Student: The target is the small subunit of a PAH dioxygenase from Halobacteria. Its sequence is: MSSLSVTETATPVDPETQHSIEQFLYREADLLDGFELEEWLTLLDEDIQLEVPIRVARHPGSERPEFSETTNYLKEDYEMLRERVGRLEKEYAWSENPRSRIRHVIGNVRVIESTDTELTVANNQHVFRSYGDTADHDLLSAQRHTVLRRPDEDGDGFSIGHRTVYLDHTILNTKNLTLPLL

The starting minibinder, 74 residues long, is: SEKEAAMELYRRVQDHIDEVTPEDILREALDFMKRHGLEDREDYIREGFEELMNNGLSKQFILDVLIQRIYNLL

A model of the two together, with the target as the first chain:
């Protein structure tokens, strides 16, 4: 499935499944906000791909897509994410400065595709980051498309098989914009 | 810090953006990675560069993407 278009409609699921998807995404956000990154890794499939495509600046009248289909700011697999978690854990343990504070706000959760084994879920997200004792902050605005693998007979819940993060920013703030695991 | 060093690399290349080639930008990025013990991820940087070149993106985009990728590896 290509990126979500403005004409694409949500695929309704029963309310119990919708609730479970929302609770999963809220739990994930809690883990990231609480810096429980090793536990966060347990939510990922080992074949995960995390992509952050470049938002293409458009001039008036352009018919080009809003996002590049081939070029990404980030394209990371499980091993890269695991290694980044390790580096973040080390940085946190050794930092003499106050740790930055992260807050994910998850909303507008919609199932856009459903199969026997997977759910493709769109949601809007704001990630706020503050820096210790300063007034400095970052706000990241995005829509995400997440492929959730349904739990099987023995599974403990959903897992993340693929995620694409569609940023509302064309130019990223280079000043200390670490996007811990979006 | 290593993250500060990455931002210094960004600023230095930015100051000379009109004077460097896309290949110079890649070379600077890879040299930085070797100095900082990231040589096992050079393919990630080279793939990013090739994607950007194949899509005809500007030297500024190339610099922004490669440095962002390095920053996230640190």
């Amino acid at each position: 499935m290509s990126s979500l278009s403005v004409t694409e409609t949500a695929t309704p699921v029963d309310p119990e499944t919708q609730h479970s998807i929302e609770q999963f995404l809220y739990r994930e956000a809690d883990l990231l906000d609480g810096f429980e990154l090793e536990e966060w890794l347990t939510l990922l499939d080992e074949d995960i791909q995390l992509e952050v495509p470049i938002r293409v600046a458009r001039h008036p009248g352009s018919e080009r897509p809003e996002f590049s289909e081939t070029t990404n700011y980030l394209k990371e697999d499980y091993e890269m994410l695991r290694e980044r978690v390790g580096r973040l854990e080390k940085e946190y343990a050794w930092s003499e400065n106050p740790r930055s504070r992260i807050r994910h706000v998850i909303g507008n959760v919609r199932v856009i595709e459903s199969t026997d084994t997977e759910l493709t879920v769109a949601n809007n997200q704001h990630v706020f980051r503050s820096y210790g004792d300063t007034a400095d902050h970052d706000l990241l605005s995005a829509q995400r498309h997440t492929v959730l693998r349904r739990p099987d007979e023995d599974g403990d819940g959903f897992s993340i098989g693929h995620r694409t993060v569609y940023l509302d920013h064309t130019i990223l703030n280079t000043k200390n914009l670490t996007l811990p695991l979006l | 810090s290593e993250k500060e060093a990455a931002m210094e690399l960004y600023r230095r290349v930015q100051d000379h953006i009109d004077e460097v080639t896309p290949e110079d930008i890649l070379r600077e990025a890879l040299d930085f990675m070797k100095r900082h013990g990231l040589e096992d991820r050079e393919d990630y940087i080279r793939e990013g560069f090739e994607e950007l070149m194949n899509n005809g993106l500007s030297k500024q985009f190339i610099l922004d993407v490669l440095i962002q990728r390095i920053y996230n590896l640190l």

What is the site like?

Tutor: It spans helices, strands and loops, mixing hydrophobic, polar and charged residues. All structures and outcomes here are computed predictions, untested by experiment.

Student: The starting binder, our first parent, has no reliable placement, so its contacts are unknown. What's the verdict on K3→V in helix 1 with R41→M in a loop?

Tutor: Unfavourable, with weaker predicted binding. The placement stays uncertain, so no contacts explain it.

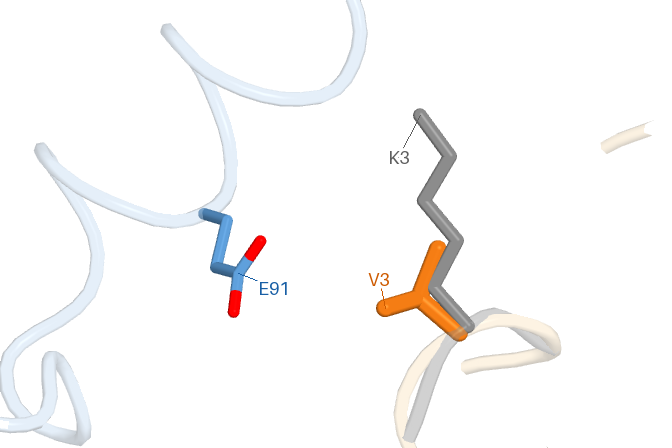
K3→V near target E91, with the parent overlaid on the variant's pose, the old side chain gray, the new orange and target residues blue. In every panel, a dashed line is a polar contact in that particular model; the discussion ignores those that don't recur across predictions.

Student: How does predicted affinity respond to K3→W with N72→D in the binder's helix 4?

Tutor: It falls, again without a dependable pose to interpret.

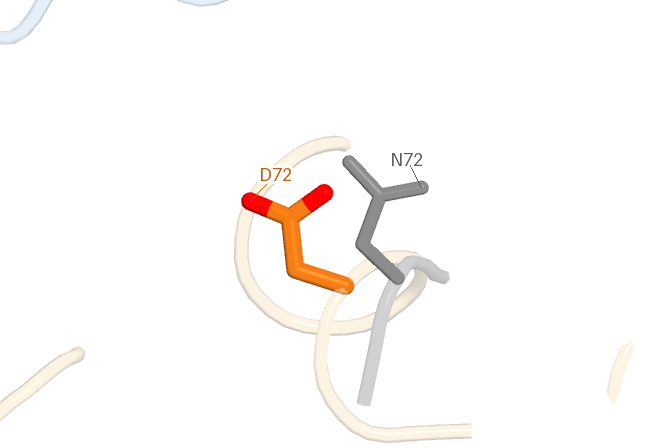
N72→D, with the parent overlaid on the variant's pose and no target residue close enough to draw.

Student: With Y44→W in helix 3 and Y71→S in helix 4, does the binder become less sticky?

Tutor: Yes, it is predicted to be less sticky. Where it sits remains unclear.

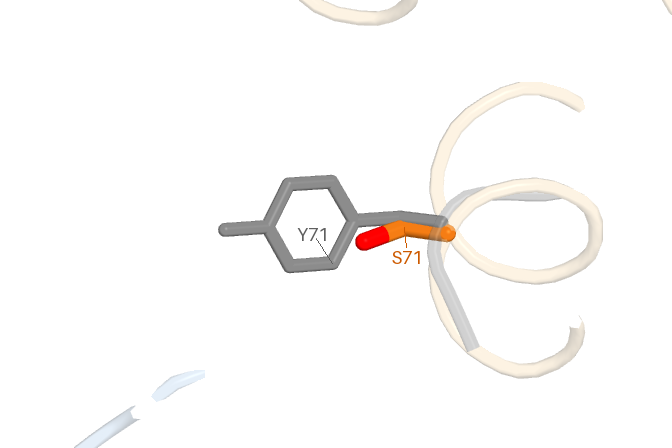
Y71→S, with the parent overlaid on the variant's pose and no target residue within drawing range.

Student: Does L57→E, in a binder loop, make the association less stable?

Tutor: Yes, the modelled association is less stable, with no trustworthy interface to show why.

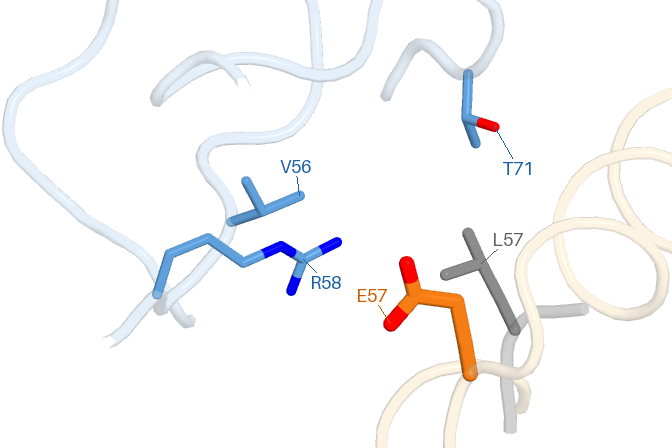
L57→E with target V56, R58 and T71.

Student: Do L52→A and N55→E, both in helix 3, give a tighter or looser binder?

Tutor: Far tighter in the prediction, and this becomes the parent. The binder now has a credible placement: its E55 hydrogen-bonds to target S68, T70 and T71, while A52 only grazes T71. The carboxylate probably suits that loop's cluster of hydroxyls, though the trial doesn't separate the changes.

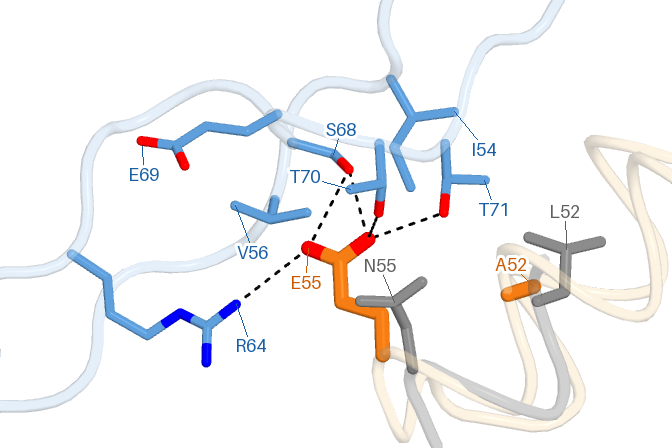
N55→E and L52→A with target residues including S68, T70 and T71.

Student: In helix 4, binder R69 hydrogen-bonds to the backbone of target N72 and Y73, and binder L73's backbone bonds to target R87. With R69→A and L73→D, would binding remain the same?

Tutor: No, predicted binding drops sharply, and the pose becomes unreliable. Losing arginine's hydrogen bonds or introducing an acid could each be responsible.

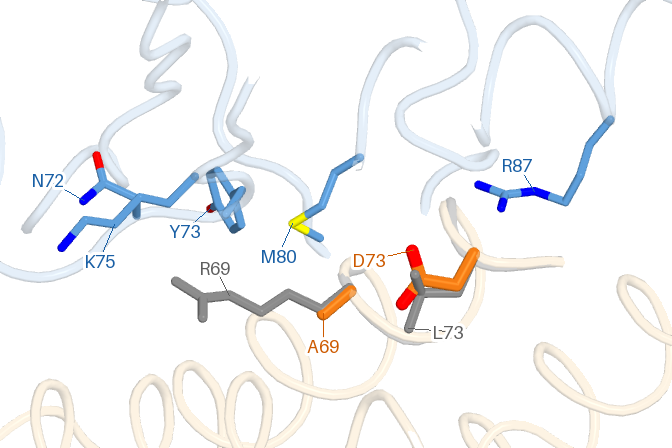
R69→A and L73→D overlaid on the parent's pose, with target N72, Y73, K75, M80 and R87.

Student: Binder R41 rests against target M80 and forms a salt bridge with E83. What's the verdict on R41→L?

Tutor: Very unfavourable, with much weaker predicted binding. Leucine makes no lasting contact, plausibly lacking the reach and charge for E83. Elsewhere, binder E55 pairs with target R58 and binder F61 meets T170, but binder E51 and N72 lose their bonds to target K75 and R87, respectively.

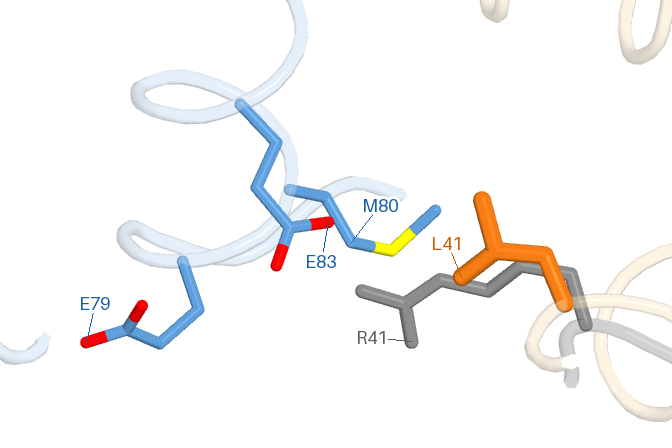
R41→L with target E79, M80 and E83.

Student: Binder Q68, in helix 4, lies against target Y73 and L177. What does Q68→T do to predicted affinity?

Tutor: It rises, and the change is kept. T68 nestles against target Y73, L74 and I171, where its compact, methyl-bearing side chain probably fits the hydrophobic surface better. Binder Y10 also gains contact with target L172, while binder E51 leaves T70.

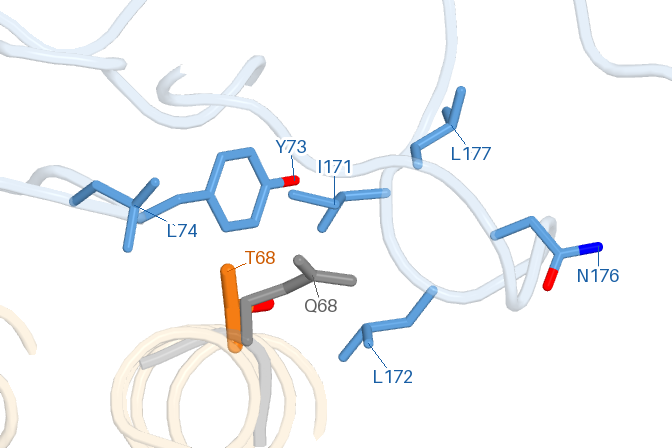
Q68→T with target residues including Y73, L74, I171 and L177.

Student: Binder E51, in helix 3, touches target T71, makes a backbone hydrogen bond to it, and pairs with K75. Binder N72 touches target L74 and R84, hydrogen-bonding to R84 and, through its backbone, R87. With E51→D and N72→F, is the binder less sticky?

Tutor: No, it is predicted to be stickier, and both changes carry forward. D51 keeps the T71 contacts but loses the salt bridge. F72 gives up the R84 hydrogen bond, retains the other contacts and adds target I171 and L177. Burying the ring may outweigh those losses, but neither change is tried alone.

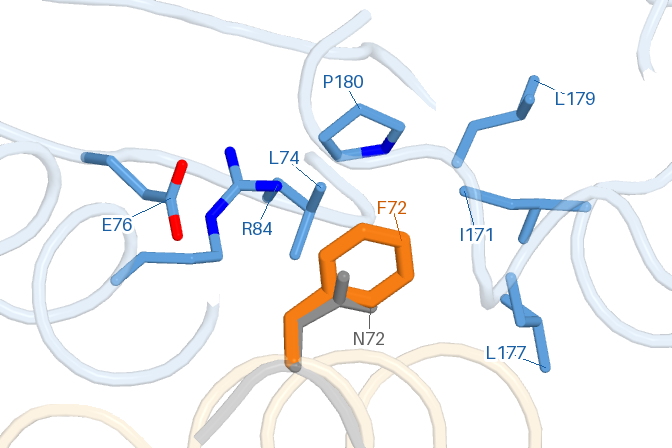
N72→F with target residues including L74, R84, I171 and L177.

Student: Binder L73 still has only its backbone bond to target R87. Does L73→F destabilise the association?

Tutor: Yes, the computed association is less stable. F73 keeps that bond and reaches target M80, but binder R41 loses M80, binder E47 loses its salt bridge with K75, and binder F72 loses I171. The bulkier ring may displace its neighbours.

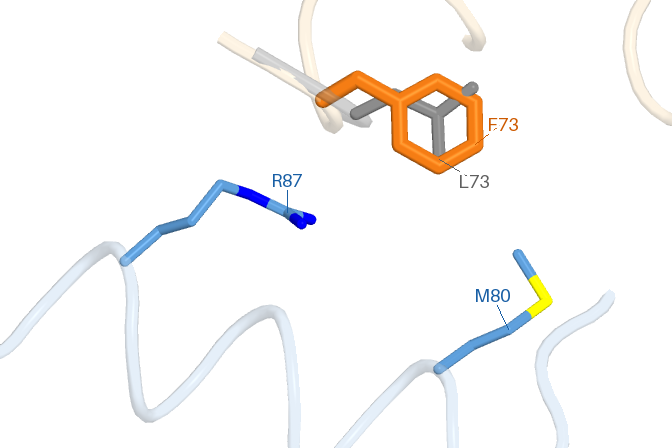
L73→F with target M80 and R87.

Student: Binder R41 holds target M80 and E83, while binder D64, in helix 4, just brushes Y73 and L172. Is binding tighter or looser with R41→Y and D64→Q?

Tutor: Looser, by prediction. Y41 keeps M80 and hydrogen-bonds to E83, Q64 hydrogen-bonds to Y73, and binder M7 meets target T174. These gains may not repay the lost salt bridge.

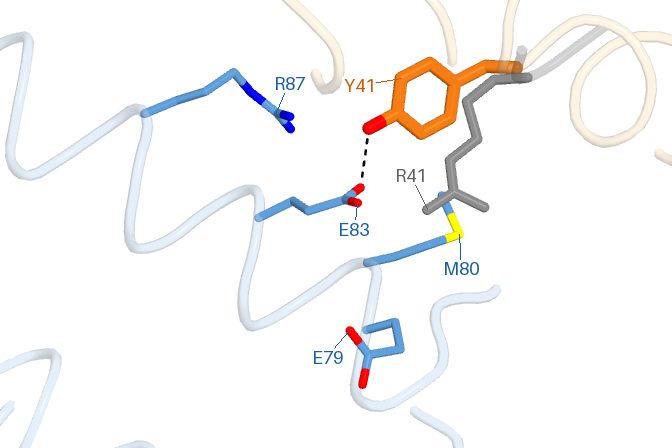
R41→Y with target E79, M80, E83 and R87.

Student: Binder T68 now sits against target Y73, L74, I171 and L172. If T68→N were the only difference, would binding remain the same?

Tutor: No, it is expected to decrease greatly. N68 keeps Y73 but otherwise shifts to target T174 and L177. Binder F72 trades I171 and L177 for E76, and binder E47 loses K75. Binder Y71 meets target K175, and binder K3 approaches the like-charged R84. Asparagine, like the original glutamine, ends in a polar amide that probably suits this patch poorly.

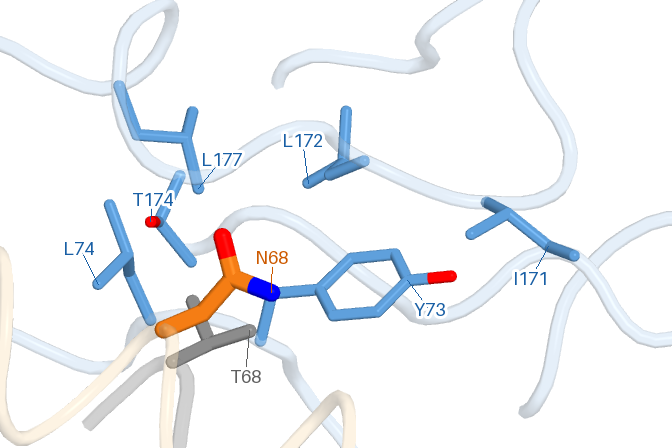
T68→N with target Y73, L74, I171, L172, T174 and L177.

Student: In helix 4, binder I67 leans on target L172, and binder L73 has its backbone bond to R87. How does predicted affinity respond to I67→L with L73→M?

Tutor: It falls. M73 preserves the bond, but L67 hardly reaches L172. Isoleucine's shape may fit better, although methionine could share the blame.

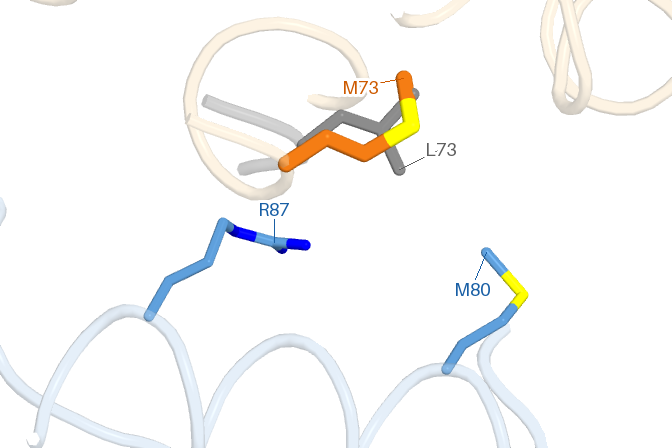
L73→M with target M80 and R87.

Student: Take R41→Y alone, replacing the arginine that meets target M80 and E83. Is the binder less sticky?

Tutor: Yes, less sticky as modelled. Tyrosine again touches M80 and hydrogen-bonds to E83. Together with the leucine result, this suggests that positive charge matters here.

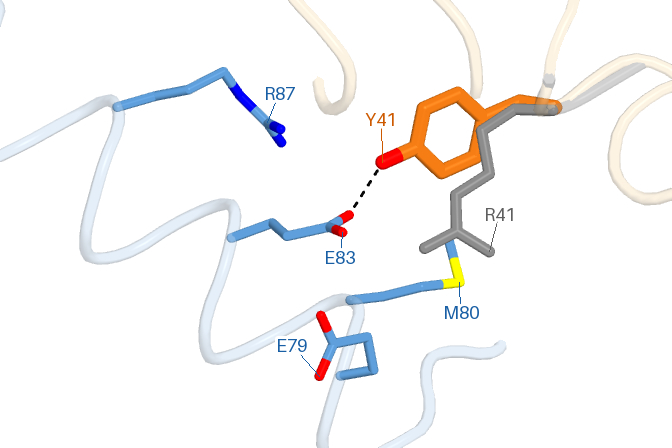
R41→Y alone, with target E79, M80, E83 and R87.

Student: Binder R69 still bonds to the backbone of target N72 and Y73. Does R69→W make the association less stable?

Tutor: Yes, far less stable in the prediction, with no convincing placement left. Tryptophan probably cannot reproduce arginine's flexible reach and hydrogen bonding, which the earlier alanine also lacks.

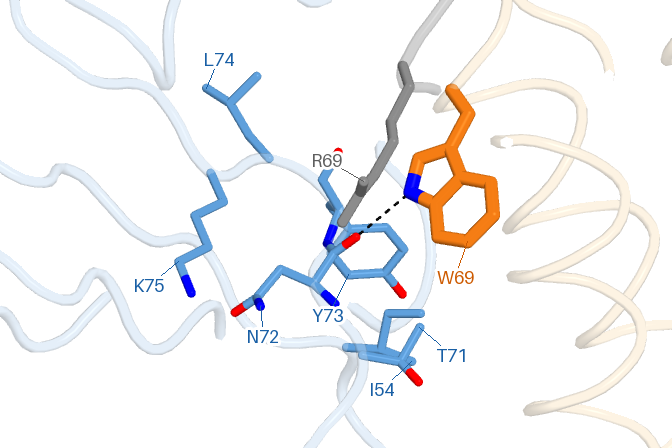
R69→W with target I54, T71, N72, Y73, L74 and K75.

Student: Which design comes out best overall?

Tutor: The one carrying E51→D, L52→A, N55→E, Q68→T and N72→F. It has a confidently modelled interface and is predicted to bind far better than the start. Its sequence is: SEKEAAMELYRRVQDHIDEVTPEDILREALDFMKRHGLEDREDYIREGFEDAMNEGLSKQFILDVLITRIYFLL

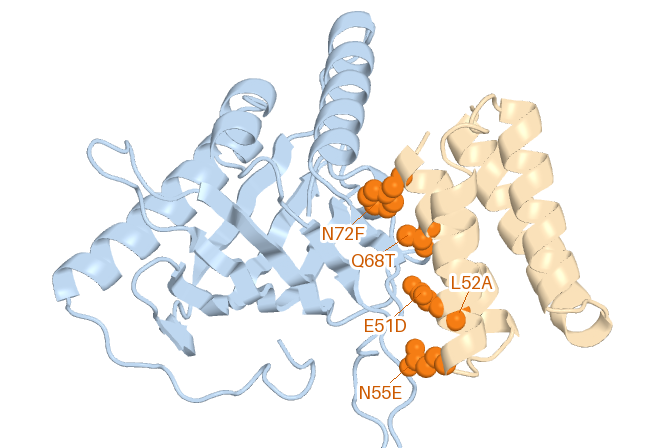
The final complex, with the target pale blue, the binder pale orange and side chains that differ from the start as orange spheres.

Student: So what does this target want from a binder?

Tutor: The predictions favour a hydrophobic centre with polar anchors around it. Centrally, they favour compact T68 and aromatic F72 on the binder, together covering target Y73, L74, I171, L172 and L177. Binder Y10, I67 and Y71 extend that packing, while binder L57 and F61 cover target I54.

Around this, they favour an acid at binder position 55 for target S68, T70 and T71, arginine at 69 for the target backbone, and arginine at 41 for M80 and E83. Binder Y44 and E47 engage target K75. Support for E55 and F72 comes only from paired changes.

They disfavour amides at binder position 68, neutral replacements for R41 or R69, and phenylalanine at 73, where a new contact comes at the cost of existing ones.